# Reading an antibody interface with barstar

The surface this antibody Fv covers on cyanobacterial barstar runs from a hydrophobic patch between a helix and a strand, past several acidic side chains, to loops that display a tryptophan. Barstar is the inhibitor of the ribonuclease barnase.

Target sequence: MNNILATLQGDREPGIYTITGDLALDELIAACEERHFKLFVIEGDRIASKSDFLRESSQVMNFPDYFGANWDGFEECLTDLEWLPANGYVVLYLHPEHFATAQPDDWAVLISILRSAVEQWKDTESPLFVFLQPHPSSSIEFEKL

Starting binder: VH: QVQLQHSGGGLEQPGGSLRISCAASGFTVSDYPMSWVRQAPGKGLQWVSTIRGKKDITHYADSVRGRFTVSRDTSKNMVYLQMNSLRVEDTALYYCVKQEGDFFFWGQGTLVTVSS VL: DIQMTQSPATLSVSPGETVTLSCRASQSVTIYLAWYRHKAGQAPMILVSGGSVLYSGAPARFSGSGYGTEFTLTITSLQSEDFAVYYCLQNMGNQLTFGQGTKVEVK

The two are predicted to dock like this:
Amino acid sequence: MNNILATLQGDREPGIYTITGDLALDELIAACEERHFKLFVIEGDRIASKSDFLRESSQVMNFPDYFGANWDGFEECLTDLEWLPANGYVVLYLHPEHFATAQPDDWAVLISILRSAVEQWKDTESPLFVFLQPHPSSSIEFEKL
Amino acid sequence: QVQLQHSGGGLEQPGGSLRISCAASGFTVSDYPMSWVRQAPGKGLQWVSTIRGKKDITHYADSVRGRFTVSRDTSKNMVYLQMNSLRVEDTALYYCVKQEGDFFFWGQGTLVTVSS
Amino acid sequence: DIQMTQSPATLSVSPGETVTLSCRASQSVTIYLAWYRHKAGQAPMILVSGGSVLYSGAPARFSGSGYGTEFTLTITSLQSEDFAVYYCLQNMGNQLTFGQGTKVEVK
């Protein structure tokens, strides 16, 4: 948990990270509120496909009704977020291994979009951080916190 | 200081129309999500609609979709709810609500009565 | 639509007691749950957001907890102004839903 808070404070660049320790969600919520960051919690237990992910993420991120429910639409909305202005954005994706295992090609597309979105937000005053919390036995690997 | 001043409530017949308004001070209405929430007599709170973003993206509860239209005018710092095809079940105290971060701030409300 | 169910419907208690109010969602709302206090003749007042984050203007005797489908609001050392109706609100997605309310009244 302390590594996540330190990352939000600027000890690490915005990016995609894997959480390997215990998550104190109430501390993360409070830290985001204090910084005027918007926290998106994606519950991966219900996500095993591209269509599941697009449905859940559009709900969590309040995507407009014109959202076409495809990867291009997802990237456009994720890099826009004008309806949710904030000093920064945090995606907490719990149990991502269900999607990654079930549809590995679509998972790779999602990761490519998330990396691109992180880079695009670096050109602004509002960073994007992505924290993945897989099961410890998962093969999902990003920089560990 | 944030203030939300309501107006436009009143009595209307079923099938009629009414527009209620919310004048904001202390913030700009286009910078924050703005919502309408209502409370029928003796009932709990019910969300009605939200308007957010620079493009005025709107959302509605199923019970009002197609009959109600939320809008805002930044030059007057006003939020509006146009209520058409009114029904008796639309009778309620209507609140204008500002969202700041994850917190909602409420005005005092305006009463709309629909009866034959 | 996500349904929010509060319990109990009414709670009769004395000042100074500690009380816990419950809110259940028909499906997971993760952290997207807020608590409000509504006193007759006044606008609702925000107490807790994100299931657990106390609003800086809310009294410290309030605390919230929960995740997913089960949430609680605890009031320690209940004060006279706390006799009111309390609502939970889910704000996940573009549809918002209130619970039906819990009335806290003096015994």

However plausible they look, all structures and binding effects here are computed, not measured. HC and LC mark the binder's heavy and light chains, and residues without a prefix belong to barstar. Numbering is sequential along each chain and follows no antibody scheme. Each variant is compared with the baseline, the best design so far.

## The heavy-chain loops and the target's strand

Is HC Arg52Tyr with HC Gly101Asn an upgrade? Yes, a predicted upgrade, and both mutations enter the baseline. HC Tyr52 lies against Trp83 as the arginine did, while HC Asn101 reaches Lys38, where glycine had no stable partner. LC Ser28 and LC Thr30 also gain contacts with Glu43. An aromatic ring may suit the tryptophan, but either mutation could be responsible.

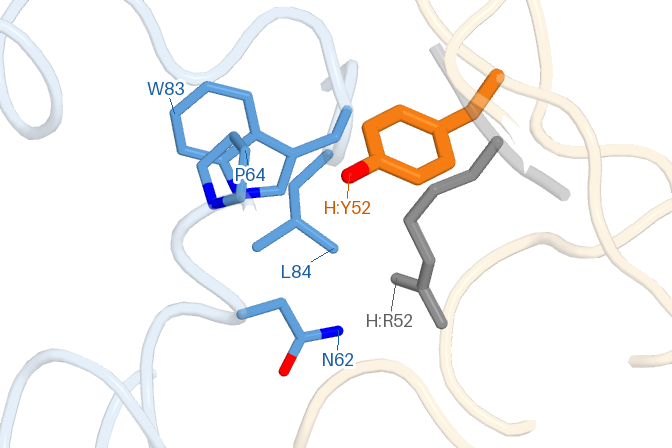
HC Arg52Tyr near Asn62, Pro64, Trp83 and Leu84, with the old side chain gray, the new one orange and target residues blue. Each close-up shows one of several predicted models, with close polar atoms joined by dashes; the text follows the consensus of the predictions, so the two can differ.

Is it true that LC Tyr32Val with LC Val53Lys would impair recognition? True, predicted recognition is severely impaired. In the baseline, LC Tyr32 hydrogen-bonds to the backbone of Leu39 and Val41 and rests on Val60, while LC Val53 covers Ile29 and Ala30. The variant cannot be placed reliably, so its contacts are unknown. Valine cannot make those side-chain bonds, however, and lysine probably suits a nonpolar patch poorly.

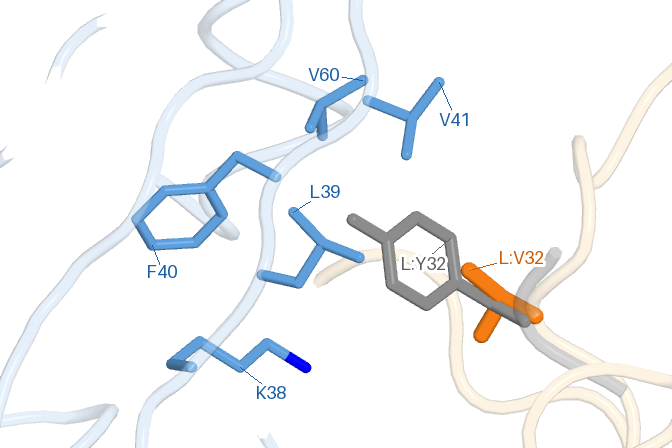
LC Tyr32Val, laid onto the earlier pose, beside Leu39, Val41 and Val60.

What do HC Pro33Met and HC Asp102Asn do to the bound state? They stabilise it greatly in the model, and both are kept. HC Asp102 held a negative charge close to Glu33, whereas the neutral asparagine hydrogen-bonds to it. HC Pro33 only grazed Trp83 and Pro85, but methionine settles against Asn62, which also gains a bond from LC Asn94. Relieved repulsion and added packing may both contribute.

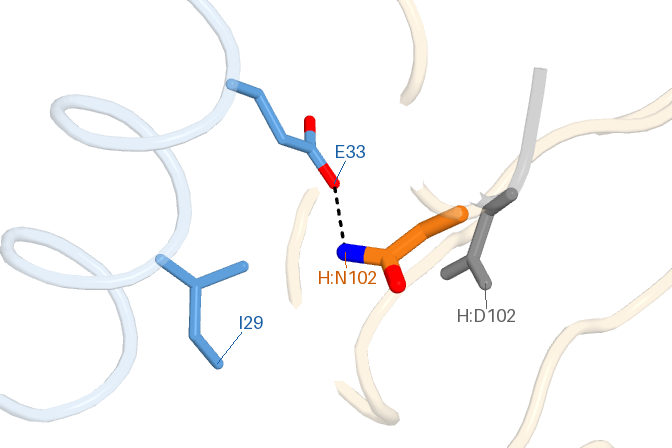
HC Asp102Asn beside Ile29 and Glu33.

What is the binding outcome of HC Asp31Gly with HC Asn102Thr? Predicted binding is essentially unchanged, so the baseline stays. Threonine preserves the hydrogen bond to Glu33, suggesting that either neutral donor can serve. HC position 31 only skims the loop around Pro85, before and after.

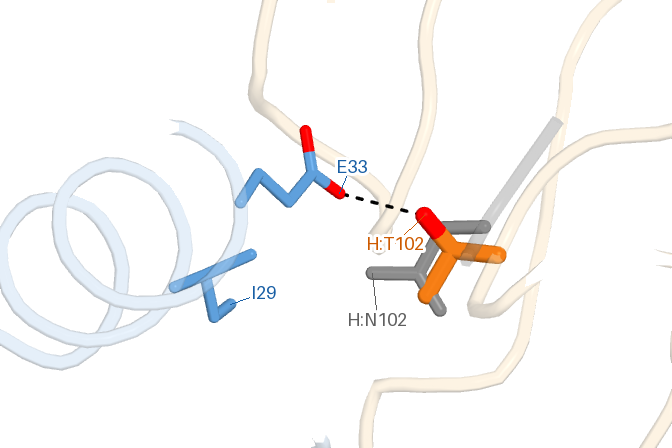
HC Asn102Thr beside Ile29 and Glu33.

## The hydrophobic patch and the loops around Asn62 and Trp83

How would you rate HC Asn101Ser with LC Ile31Ala? Very harmful, by prediction. LC Ile31 nestles among Leu25, Ile29, Leu39 and Val41, but alanine reaches only Ile29. Despite new contacts elsewhere, LC Tyr32 loses its bond to Val41, and HC Met33 and LC Asn94 lose contacts with Asn62. HC Asn101 had only glancing contacts to give up, so the underfilled patch is the likelier cause.

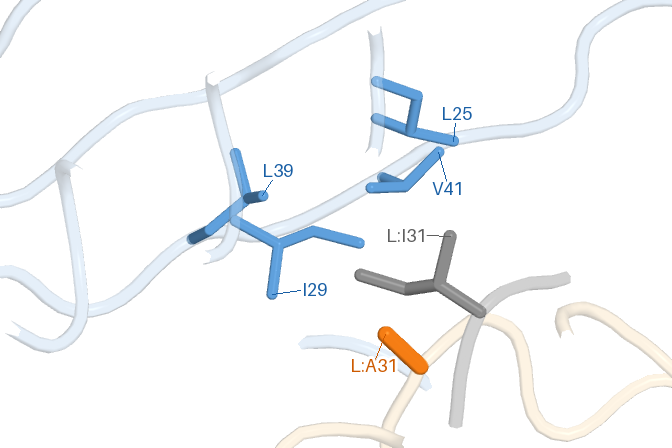
LC Ile31Ala among Leu25, Ile29, Leu39 and Val41.

Is the binder worse than the baseline after LC Ser52Thr and LC Gly93Tyr? No, it is expected to bind about the same, and neither is kept. LC position 52 remains at the fringe near Asp26. LC Tyr93 trades glycine's backbone hydrogen bonds with Gln59 and Asn62 for packing against Gln59, perhaps an even exchange.

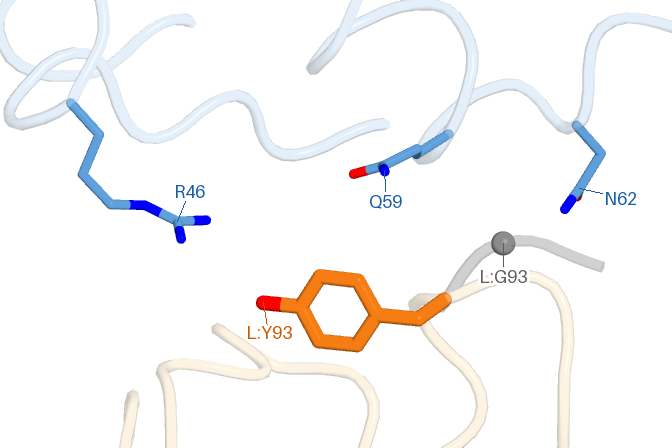
LC Gly93Tyr near Arg46, Gln59 and Asn62.

Is HC Asp31Glu with HC Gly53Arg an upgrade? No, a large predicted downgrade. HC position 31 still only brushes Pro85. The arginine bonds to the Glu82 backbone and lies across Glu82, Trp83 and Pro85, a loop glycine hardly reached. Yet the backbone bond from HC Lys54 to Glu82 disappears, as does HC Met33's packing on Asn62. The added bulk may displace its neighbours.

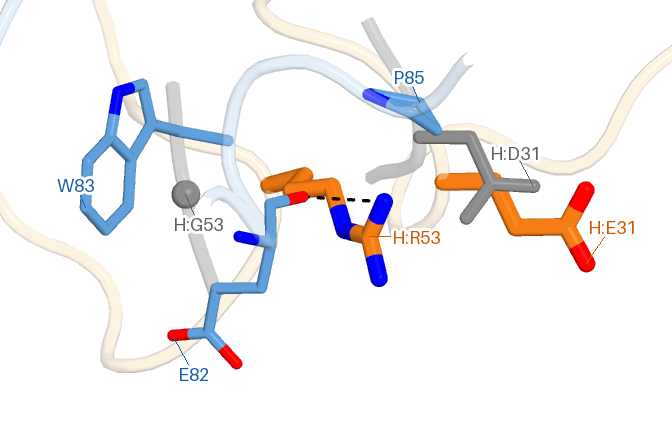
HC Gly53Arg and HC Asp31Glu beside Glu82, Trp83 and Pro85.

Would LC Met92Gln impair recognition? Yes, modelled recognition suffers. Both side chains make only light contact around Gln59 and Val60, but LC Tyr32 now loses its packing against Val60. Methionine may support that tyrosine better than glutamine does.

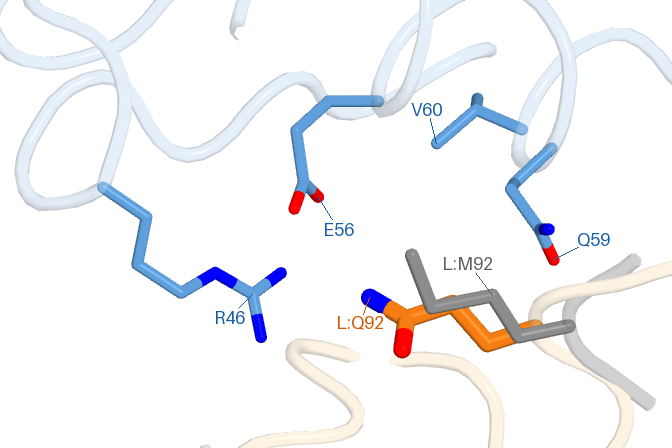
LC Met92Gln near Arg46, Glu56, Gln59 and Val60.

How do HC Tyr52Leu and HC Ile57Ser affect the bound state? Its computed stability hardly changes, and the baseline stands. Leucine keeps the Trp83 contact and adds Pro64. Serine stays against Pro64 and hydrogen-bonds to the backbone and side chain of Asp65. These and other added contacts bring no net gain, possibly because new polar bonds must replace bonds to water.

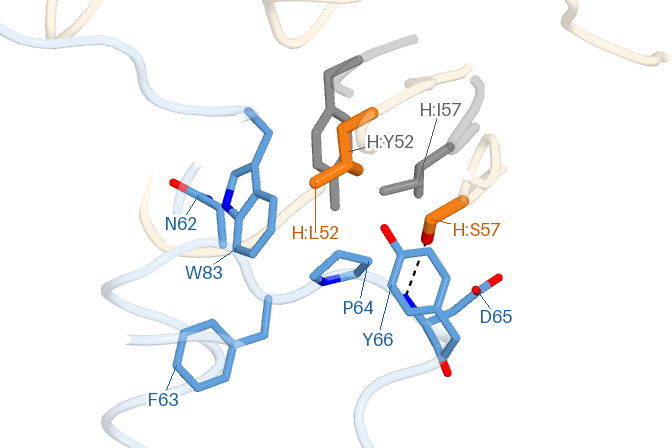
HC Tyr52Leu and HC Ile57Ser near Pro64, Asp65 and Trp83.

What happens to binding with HC Gly53Asn and LC Thr30Ser? It is predicted to be badly impaired. Asparagine bonds to the backbone of Glu82 and Trp83, but again HC Lys54 loses its bond to Glu82 and HC Met33 leaves Asn62. Serine also loosens the contact LC Thr30 made with Val41, so the cost may be shared.

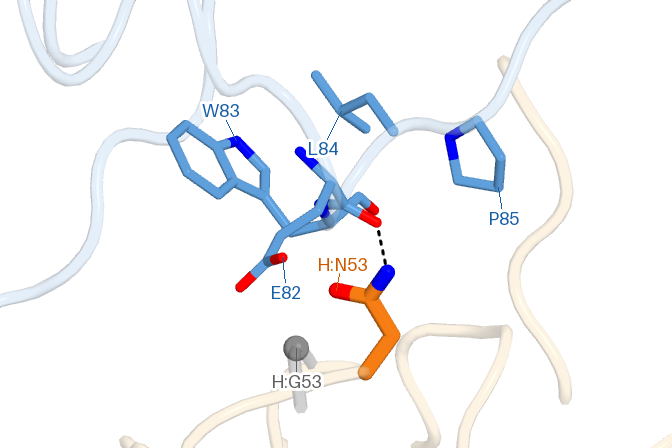
HC Gly53Asn beside Glu82, Trp83, Leu84 and Pro85.

How does LC Ile31Leu rate as a modification? Most likely very harmful, according to the model. Isoleucine fits against Leu25, Ile29, Leu39 and Val41, while the leucine variant yields no trustworthy arrangement to inspect. The two are alike in size and hydrophobicity, which suggests that the position of the branch matters here.

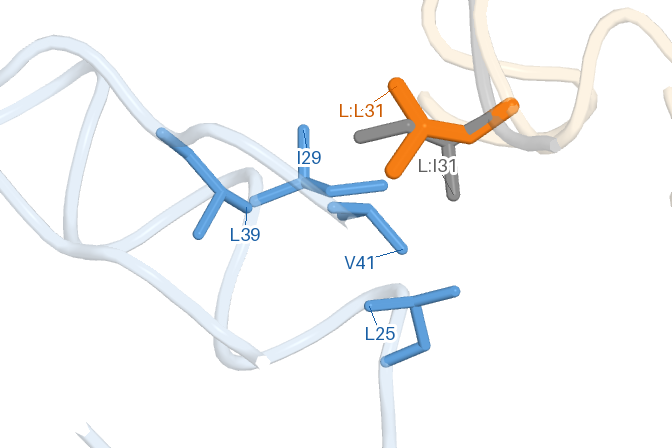
LC Ile31Leu with Leu25, Ile29, Leu39 and Val41.

## The CDR3 loops and the acidic rim

Do HC Phe103Tyr and LC Gln95Lys make a worse binder? No, it is predicted to bind better, and both join the baseline. HC Tyr103 just reaches Glu33, where phenylalanine had no lasting contact, and LC position 95 has no steady partner either way. A hydroxyl could suit the glutamate, but these contacts explain little of the gain.

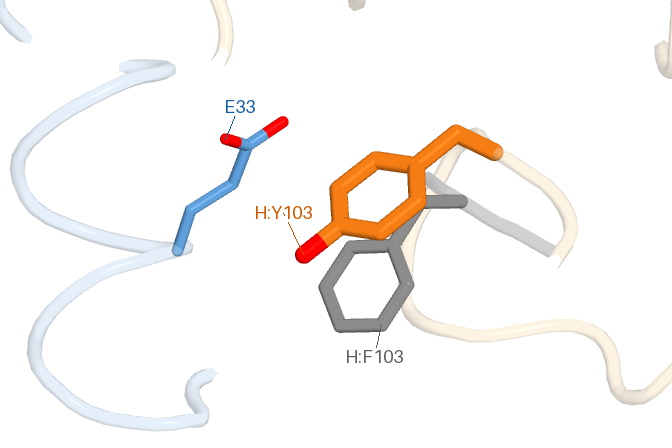
HC Phe103Tyr beside Glu33.

Is LC Asn91His an upgrade? Yes, a computed upgrade, and it is carried forward. Neither residue holds a contact with barstar, but HC Tyr52 gains packing against Asn62 and HC Asn101 bonds to the Phe37 backbone. Histidine may act indirectly by positioning the heavy-chain loops.

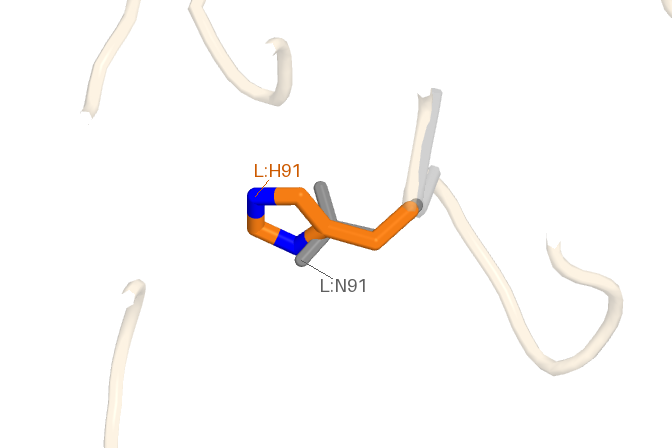
LC Asn91His, with no target residue close enough to draw.

Is it true that HC Met33Gln with HC Gly53Arg would impair recognition? True, and the predicted loss is large. Glutamine gives up methionine's contact with Asn62, while arginine leans on Pro85. The bonds from HC Tyr52 to Asn62, HC Lys54 to Glu82 and HC Asn101 to Phe37 all vanish. Every replacement of HC Gly53 has lost that Glu82 bond, which implicates this position, although it is never mutated alone.

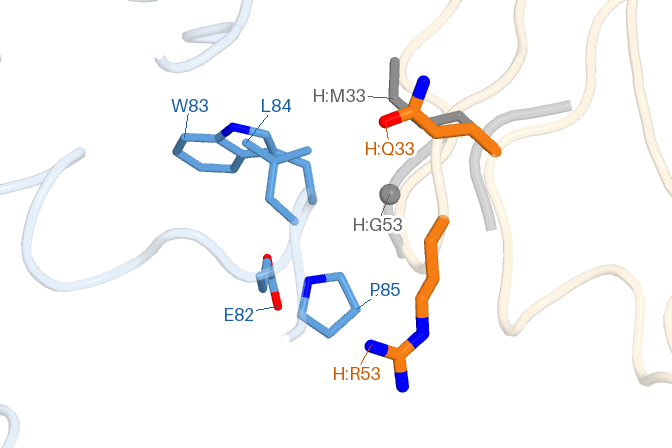
HC Gly53Arg and HC Met33Gln near Glu82, Trp83, Leu84 and Pro85, with the old binder laid onto the new pose.

How would you characterise the effect of HC Lys55Phe and LC Ser52Asn on the bound state? The modelled complex is destabilised. Phenylalanine still skims Tyr66 but drops lysine's faint contact with Glu82, and HC Tyr52 no longer rests on Asn62. LC position 52 stays marginal to Asp26 and Ile29. Losing a positive charge near Glu82 may matter, but the contacts leave the cause open.

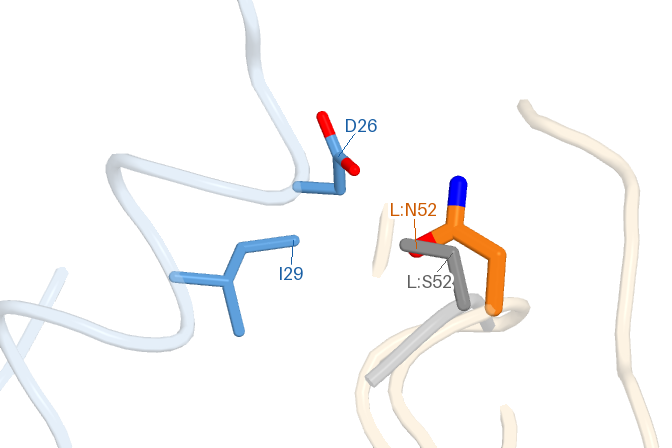
LC Ser52Asn beside Asp26 and Ile29.

What binding outcome follows HC Lys54Arg with LC Gly93Asn? Impaired binding is predicted. Arginine keeps lysine's contacts and adds salt bridges to Asp80 and Glu82. LC Asn93 loses glycine's backbone bond to Asn62 without the packing that tyrosine supplied there. That loss may outweigh the salt bridges, which often add little at a protein's surface.

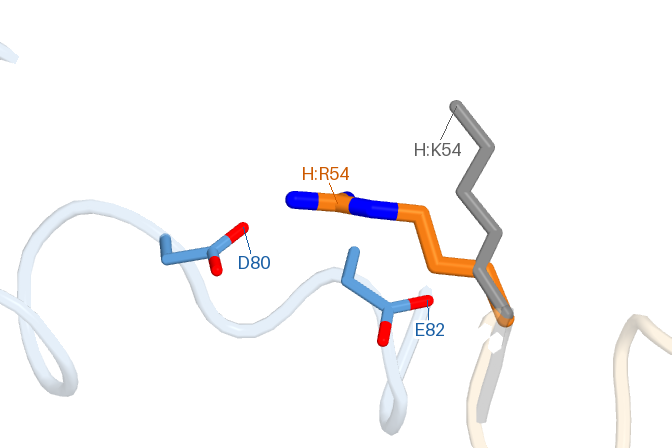
HC Lys54Arg beside Asp80 and Glu82.

Is the binder worse with HC Tyr52Val and LC Met92His? No, its predicted binding is about the same, and the baseline is retained. Valine keeps Trp83 but lets go of Asn62. Histidine keeps Gln59, adds Val60 and hydrogen-bonds to Glu56. With other contacts shifting both ways, gains and losses seem to cancel.

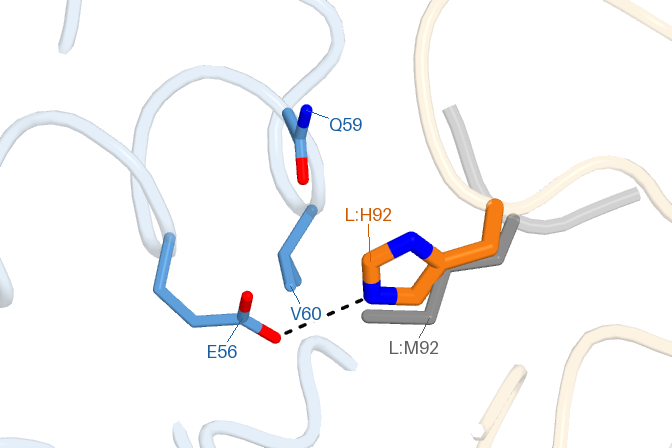
LC Met92His near Glu56, Gln59 and Val60.

## The whole interface

The best design carries HC Pro33Met, HC Arg52Tyr, HC Gly101Asn, HC Asp102Asn, HC Phe103Tyr, LC Asn91His and LC Gln95Lys. It is predicted to bind far better than the start, with a confidently modelled interface.

Its sequence: VH: QVQLQHSGGGLEQPGGSLRISCAASGFTVSDYMMSWVRQAPGKGLQWVSTIYGKKDITHYADSVRGRFTVSRDTSKNMVYLQMNSLRVEDTALYYCVKQENNYFFWGQGTLVTVSS VL: DIQMTQSPATLSVSPGETVTLSCRASQSVTIYLAWYRHKAGQAPMILVSGGSVLYSGAPARFSGSGYGTEFTLTITSLQSEDFAVYYCLQHMGNKLTFGQGTKVEVK

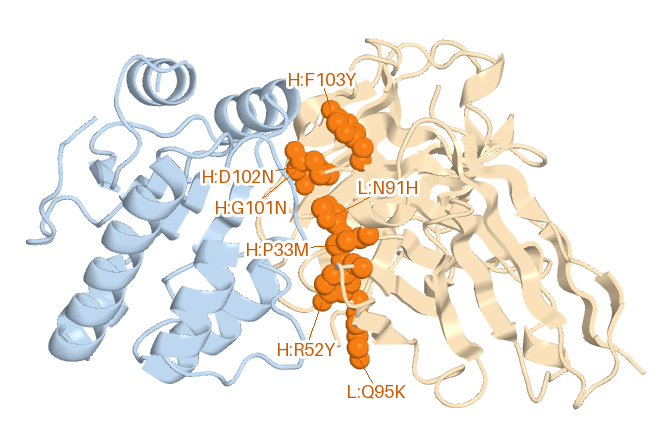
The final complex, with barstar pale blue, the binder pale orange and side chains that differ from the start as orange spheres.

On barstar's hydrophobic patch, the predictions favor isoleucine at LC position 31 over both alanine and leucine. They also favor keeping LC Tyr32, which bonds to the strand's backbone, and the nonpolar LC Val53, although those two are changed only together. Near Glu33 they favor neutral hydrogen-bond donors over another negative charge: HC Asn102, HC Tyr103 and LC Ser49 all bond to it in the final model.

Around Asn62 and Trp83, the predictions favor HC Met33 and an aromatic or aliphatic side chain at HC position 52, with LC His91 apparently helping from a distance. They argue for leaving HC Gly53 alone, preserving the neighbouring backbone bond to Glu82, and against glutamine at LC position 92. Throughout, extra contacts tend not to improve predicted binding when they come at the expense of established ones.